Substitutions in a minibinder against a Bacteroidota RNA-binding protein

The target is an RNA-binding protein from Bacteroidota, possibly a single domain of it.

Target sequence: MKHDRTQSLREAIGKYLKEEKLERKLNEHKLIGMWQELMGPTIASRTAQMFIKKKTLYVNMNSAPLKQELNMSKAKVLKLIHKKVGVDIIDDVKFL

Starting binder: SVSADELAKILDQILTAIENGEVKEIPPPEKLKNAVRQLYEALRQLGQNFYAKQVEQAFKDYLAEKDEEERKEILIERILIPGLYVLEKLINQ

Predicted complex (target, then binder):
Amino acid sequence: MKHDRTQSLREAIGKYLKEEKLERKLNEHKLIGMWQELMGPTIASRTAQMFIKKKTLYVNMNSAPLKQELNMSKAKVLKLIHKKVGVDIIDDVKFL
Amino acid sequence: SVSADELAKILDQILTAIENGEVKEIPPPEKLKNAVRQLYEALRQLGQNFYAKQVEQAFKDYLAEKDEEERKEILIERILIPGLYVLEKLINQ
């Protein structure tokens, strides 16, 4: 019963989007929703906003030292993300 | 605590507003405003503070937007899709 209601919501929302677009959007939220697990509670607590645009993940940090350190470690962060959620969602990350 | 059934009902109320053409109503009907507020509160109770903040900002943008198609897009892409993701995560725990 719960599963049937979720499928009905998916189908109804899919009427307003192409099926591939809905699936892509849901996959993007796998990354966003997993941020604390991926990066740990310290980084997650300093994250103000996240969004994906043109396959780049933008992460707004409210700590300038942490922002600087993460930007210097972008390659490591990107590898971690790719290992966890695959390579198709994003191909770059920028800490703002 | 919020159950998956409760979250699904909230999302269904927001979707029903779209199906009934309510996105063209300015100001929005009280039922839509209440459903979005309930979604915000449910997301907070589920520990989804990041998504609760996103939904709150999305609805502020919805209130300021006059174009019907942009208002529909806000409800679908910035409110319903994040809500659906959280619902599916809750069910699959």

Nothing here was measured: all structures and effects on binding come from computational prediction.

Round 1 tries K72Q/I81M/Y85E, and predicted binding is far weaker. In the starting design, all three sit on the binder's fourth helix, with K72 against the target's Y16, I81 against its L22 and K25, and Y85 against its H29 and K30. The variant cannot be placed reliably, and the loss cannot be assigned to one substitution. The starting design stays.

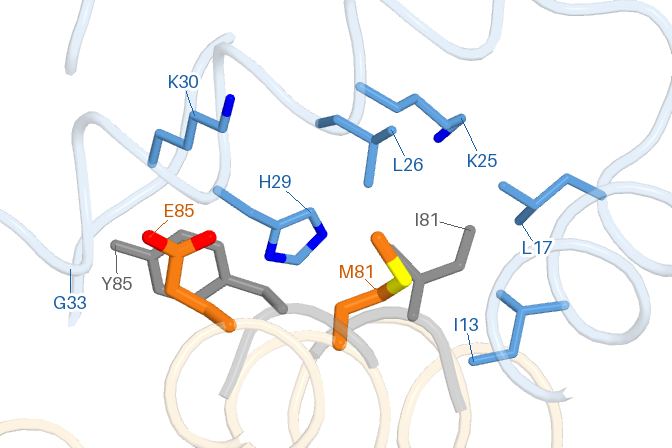
I81M and Y85E near target K25, H29 and K30, with old side chains gray, new ones orange and target residues blue. Dashes in these pictures mark polar contacts in a single prediction; the discussion ignores those that don't recur across predictions.

Round 2, E19A/Y85D, is expected to hurt badly and is dropped. Binder E19, on the first helix, only grazes the target's A12 and Y16, so Y85 is the likelier cause. Aspartate offers little of the ring's broad surface to target H29 and K30, although there is no dependable pose to check this against.

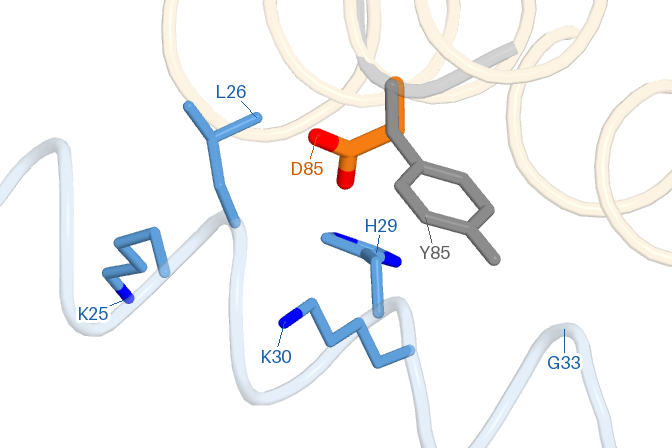
Y85D, laid onto the earlier pose, near target H29 and K30.

With F50A/E77D in round 3, predicted binding drops sharply, so neither is kept. F50, on the binder's third helix, rests against target I32 and M50, while E77, on the fourth, forms salt bridges with target K21 and K25. Alanine removes the ring, and aspartate keeps the charge but shortens its reach. Either could explain why the binding mode becomes uncertain.

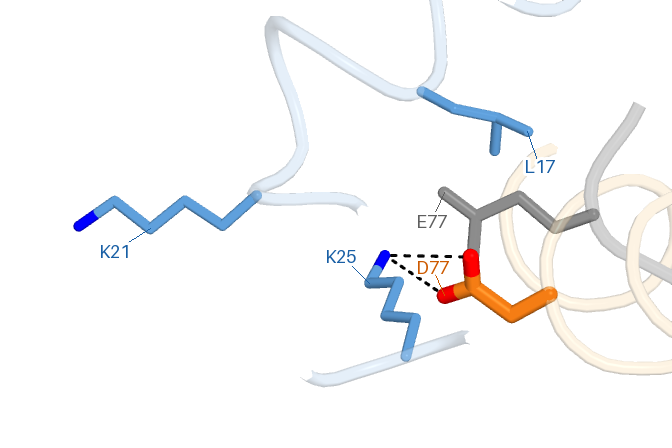
E77D near target L17, K21 and K25.

Round 4 brings F50I/L80M, which leaves predicted binding about the same. Isoleucine keeps the contact with target M50 but not I32, and methionine touches target I13 as leucine did. Binder Q54 gains a hydrogen bond to the target's M50 backbone, while binder Y51 loses its bond to H29. The gains and losses may cancel, and the starting design remains the best so far.

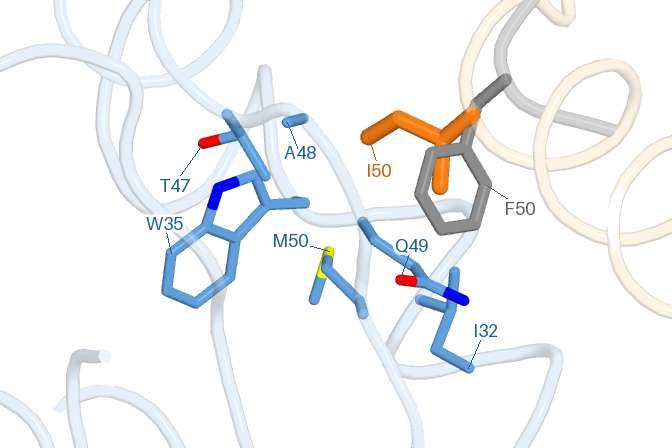
F50I near target I32, W35 and M50.

E19Q/Y85W, in round 5, is expected to help and becomes the best design so far. The substituted residues' own contacts don't explain it: Q19 just brushes target A12, and W85 has no consistent partner in this structure. Elsewhere, binder Q48 gains a hydrogen bond to the target's G33 backbone and F50 reaches target W35, while binder L80 and L84 leave I13. The binder may be settling a little differently.

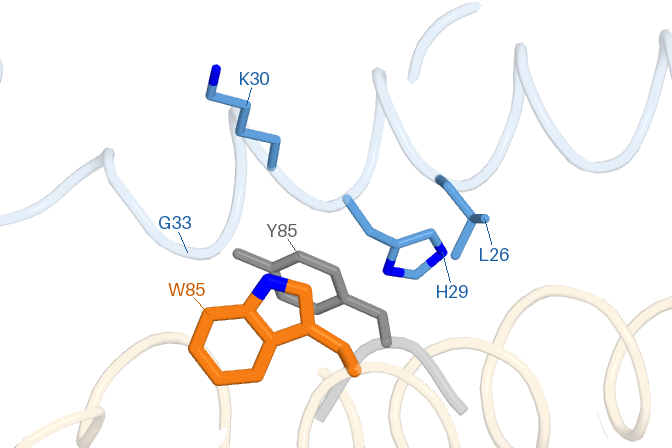
Y85W near target H29, K30 and G33.

Round 6 tests K72T/E77K, and predicted binding is much weaker. Threonine shortens the side chain that lay along target Y16, and lysine puts a positive charge where glutamate paired with target K21 and K25. Repulsion is a plausible reason that no reliable complex emerges. Both are discarded.

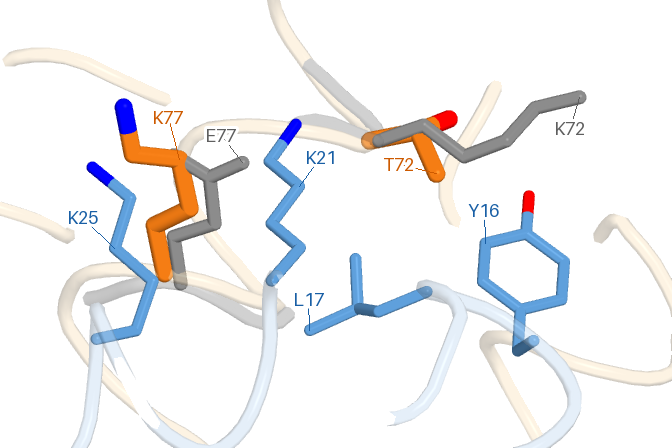
E77K and K72T, laid onto the earlier pose, near target Y16, K21 and K25.

In round 7, P82G alone makes predicted binding stronger, and it is carried forward. Proline sat against target H29, which glycine hardly reaches. Binder D12 gains a salt bridge with target R5 and K53 a hydrogen bond to the T47 backbone, though Q48 lets go of G33. Removing a rigid ring from the fourth helix may give the binder room to adjust around H29.

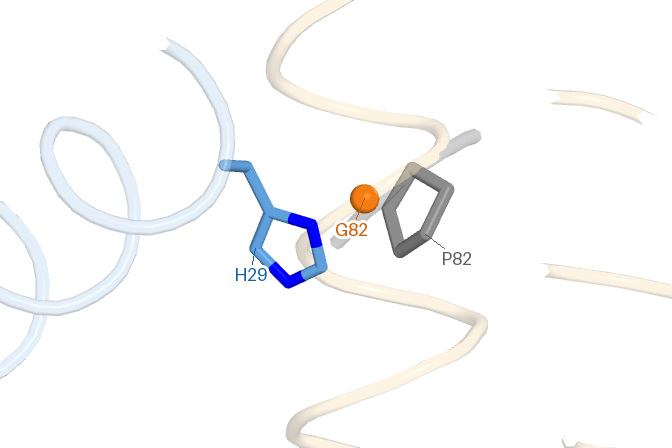
P82G beside target H29.

Round 8, D12L/E77V, is expected to hurt a great deal and is set aside. Both substitutions replace an acid with a hydrocarbon, removing the charges that paired binder D12 with target R5 and binder E77 with target K21 and K25. The variant has no trustworthy pose, perhaps because those basic residues lose their partners.

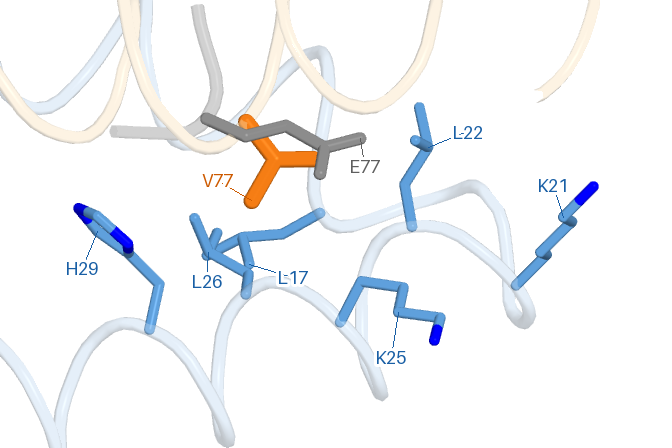
E77V near target K21, L22 and K25.

Predicted binding also falls steeply with F50L/D61I in round 9, and the pair is dropped. Leucine still meets target W35, T47 and M50, and trades A44 for I32. Isoleucine cannot make the hydrogen bond that binder D61 had with target Q49, and binder Q54 and Q57 leave Q49 too. That loss may matter, but the two substitutions are not separated.

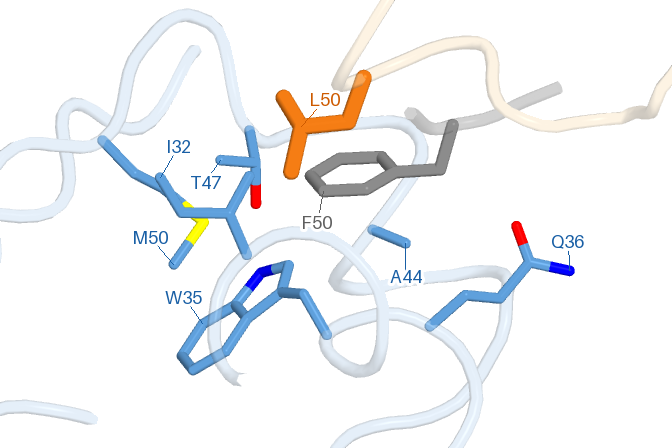
F50L among target I32, W35, A44, T47 and M50.

Round 10 introduces Q54E/I81Q, giving far weaker predicted binding, so neither stays. Binder I81 is surrounded by target I13, L22, K25, L26 and H29, a largely greasy site that probably suits an amide poorly. Q54E adds a charge where glutamine hydrogen-bonded to the target's M50 backbone. The new arrangement is too uncertain to interpret.

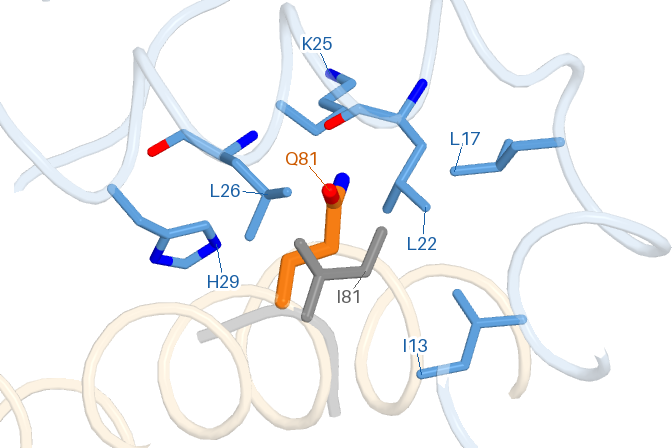
I81Q, laid onto the earlier pose, among target I13, L22, K25, L26 and H29.

F50Q/W85P, round 11, is expected to hurt severely and is not kept. In the best design so far, binder F50 touches target W35, A44, T47 and M50, and W85 now lies over target H29, K30 and G33. Both rings go at once, and proline, lacking a backbone NH, may distort the fourth helix. No convincing placement is found.

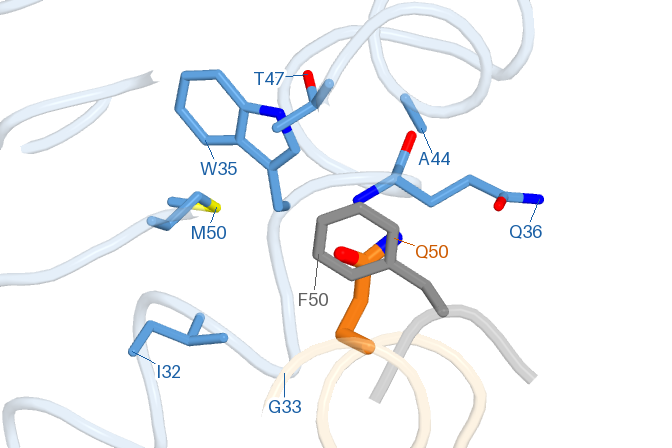
F50Q, laid onto the earlier pose, near target W35, A44, T47 and M50.

For round 12 the substitutions are A4P/A8Y/Y51R, and predicted binding is stronger. On the first helix, P4 skims target K2, and Y8 lies against target R5 and L9, where alanine only grazed L9. On the third, R51 hydrogen-bonds to the target's H29 backbone and touches G33, replacing tyrosine's contacts with H29 and I32. The added tyrosine surface may contribute, but credit belongs to the set. All three carry forward, despite the loss of binder D12's salt bridge with R5.

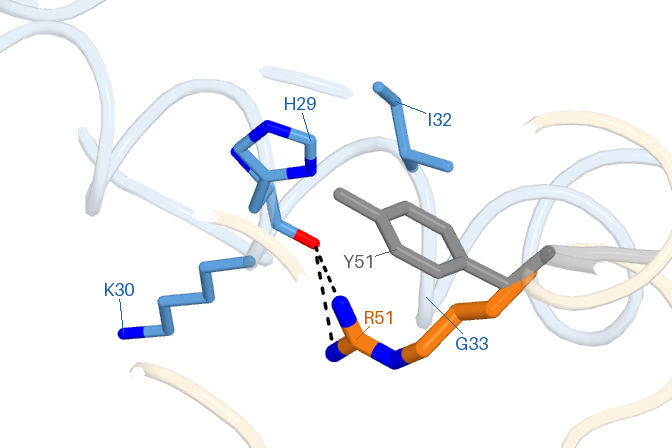
Y51R near target H29, I32 and G33.

Round 13 makes just R78L, which is expected to hurt heavily and is discarded. Binder R78, on the fourth helix, has only glancing contact with target H29 and Q49, yet the variant has no reliable pose. The contacts don't explain this; the arginine may matter for the binder's own structure or charge balance.

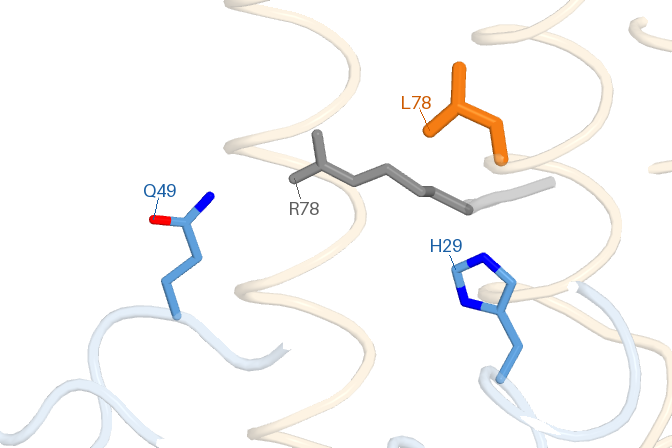
R78L near target H29 and Q49.

With E77F/R78Q/I91K in round 14, predicted binding is much weaker, and the set is dropped. Phenylalanine cannot form salt bridges with target K21 and K25, the binder loses R78 again, and lysine replaces an isoleucine that rested against target K2, bringing like charges together. Any of these could leave the complex as poorly defined as it is.

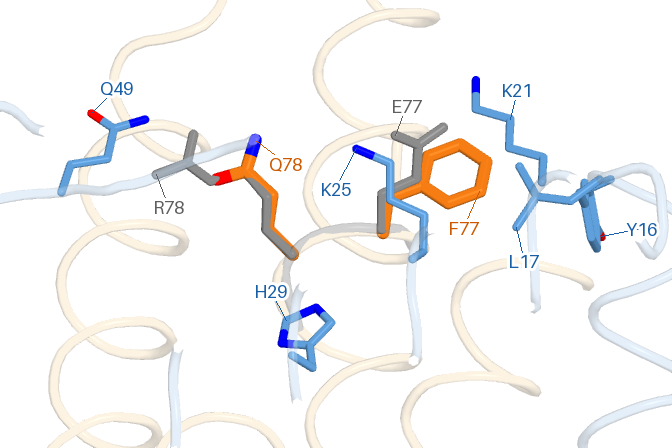
E77F and R78Q, laid onto the earlier pose, near target K21, K25, H29 and Q49.

Round 15 tries Q19E/G82I, which is expected to hurt substantially, so Q19 and G82 stay. Binder position 19 remains at the fringe of target A12 and Y16. Isoleucine presses against target H29, while binder I81 slips from target I13 toward L17. Together with round 7, this suggests that bulk at 82 disturbs the fit even as it adds contact.

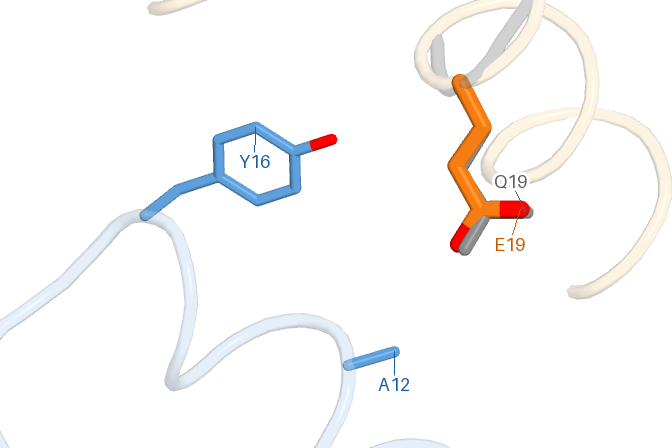
Q19E near target A12 and Y16, with the old binder laid onto the new pose.

E88L, in round 16, makes no real difference to predicted binding and is not adopted. Binder E88 touched target T6 and formed a salt bridge with R10. Leucine instead lies against R10 and L26, so hydrophobic contact seems able to stand in for this charge pair.

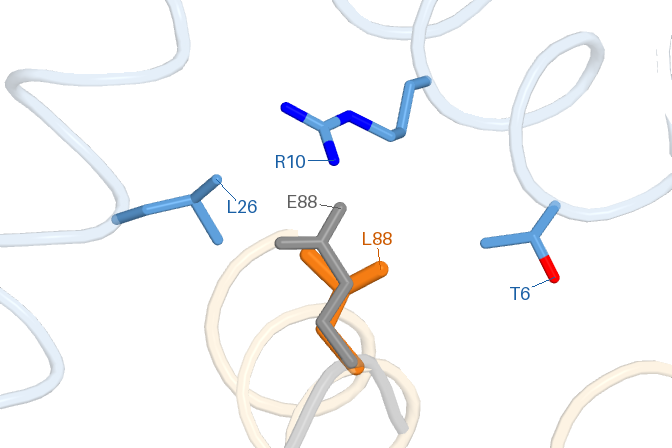
E88L near target T6, R10 and L26.

Round 17, F50N/D61S, weakens predicted binding greatly and is left behind. Binder D61 by now hardly reaches target Q49, whereas F50 fills the site formed by target I32, W35, A44, T47 and M50. Asparagine may be too short for that site, though there is no firm pose to confirm it.

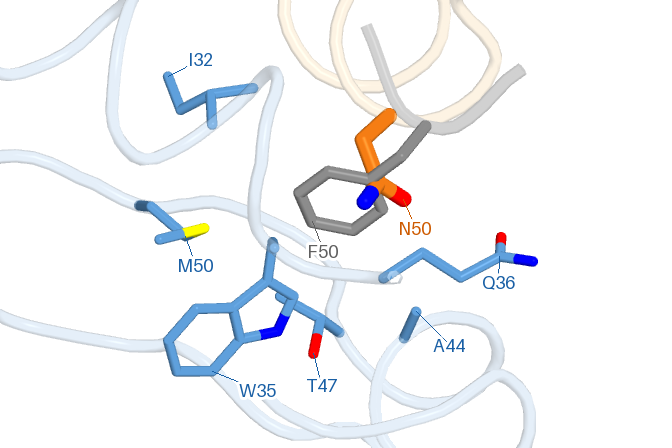
F50N near target I32, W35, A44, T47 and M50.

Round 18 combines F50Q/R51L, which is expected to help and becomes the best design so far. Glutamine keeps contact with target W35, T47 and M50 and adds hydrogen bonds to the backbone of A44 and T47, which phenylalanine's ring cannot make. Leucine gives up arginine's bond to the target's H29 backbone but covers H29, I32 and G33, and binder Q48 regains its bond to G33. Since F50Q also appeared in round 11, that loss may have come from W85P, or glutamine may need leucine next door.

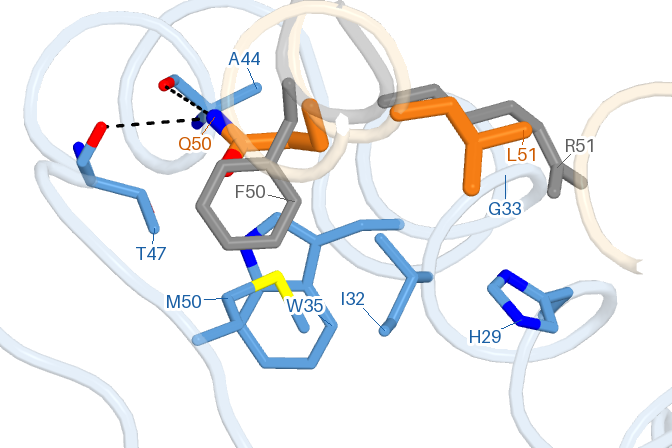
F50Q and R51L near target H29, I32, W35, A44 and T47, with the old binder laid onto the new pose.

In round 19, E77Q/R78Y/G82T gives far weaker predicted binding and is not kept. Glutamine touches target L17 and K25 but loses the salt bridges to K21 and K25, and tyrosine only skims K25 and H29. Threonine gains a hydrogen bond to target H29, which evidently does not make up for the rest.

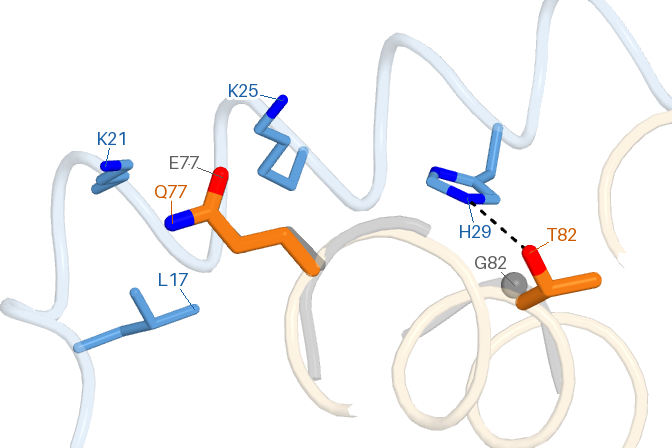
E77Q and G82T near target L17, K21, K25 and H29.

The best design overall comes from round 18. It carries A4P/A8Y/E19Q/F50Q/Y51L/P82G/Y85W relative to the start, and its predicted binding is far stronger, with a confidently modelled interface.

Final binder: SVSPDELYKILDQILTAIQNGEVKEIPPPEKLKNAVRQLYEALRQLGQNQLAKQVEQAFKDYLAEKDEEERKEILIERILIGGLWVLEKLINQ

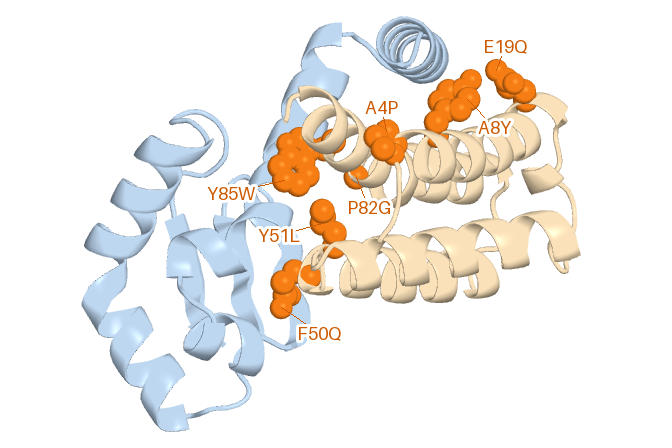
The final complex, with the target pale blue, the binder pale orange and side chains that differ from the start as orange spheres.

The predictions favor a binder whose fourth helix lays hydrophobic side chains (L80, I81 and L84) over the target's I13, L22 and L26, with glutamate at 77 pairing with target K21 and K25. Every variant that replaces E77 fares much worse, though each carries other substitutions too. The same helix does best with arginine at 78, glycine at 82 beside target H29, and an aromatic ring at 85 near K30 and G33. Position 88 accepts glutamate or leucine.

On the third helix, the favored pair is glutamine at 50, long enough to meet target W35 and M50 while bonding to the A44 and T47 backbone, and leucine at 51 over H29, I32 and G33. On the first helix, Y8, L11, L15 and I18 cover the target's surface from R5 to Y16.

The predicted losses argue against short side chains at 50, a polar one at 81, bulk at 82, an acid or proline at 85, and replacing E77 or R78. Of these warnings, only the one about R78 rests on a loss from a single substitution.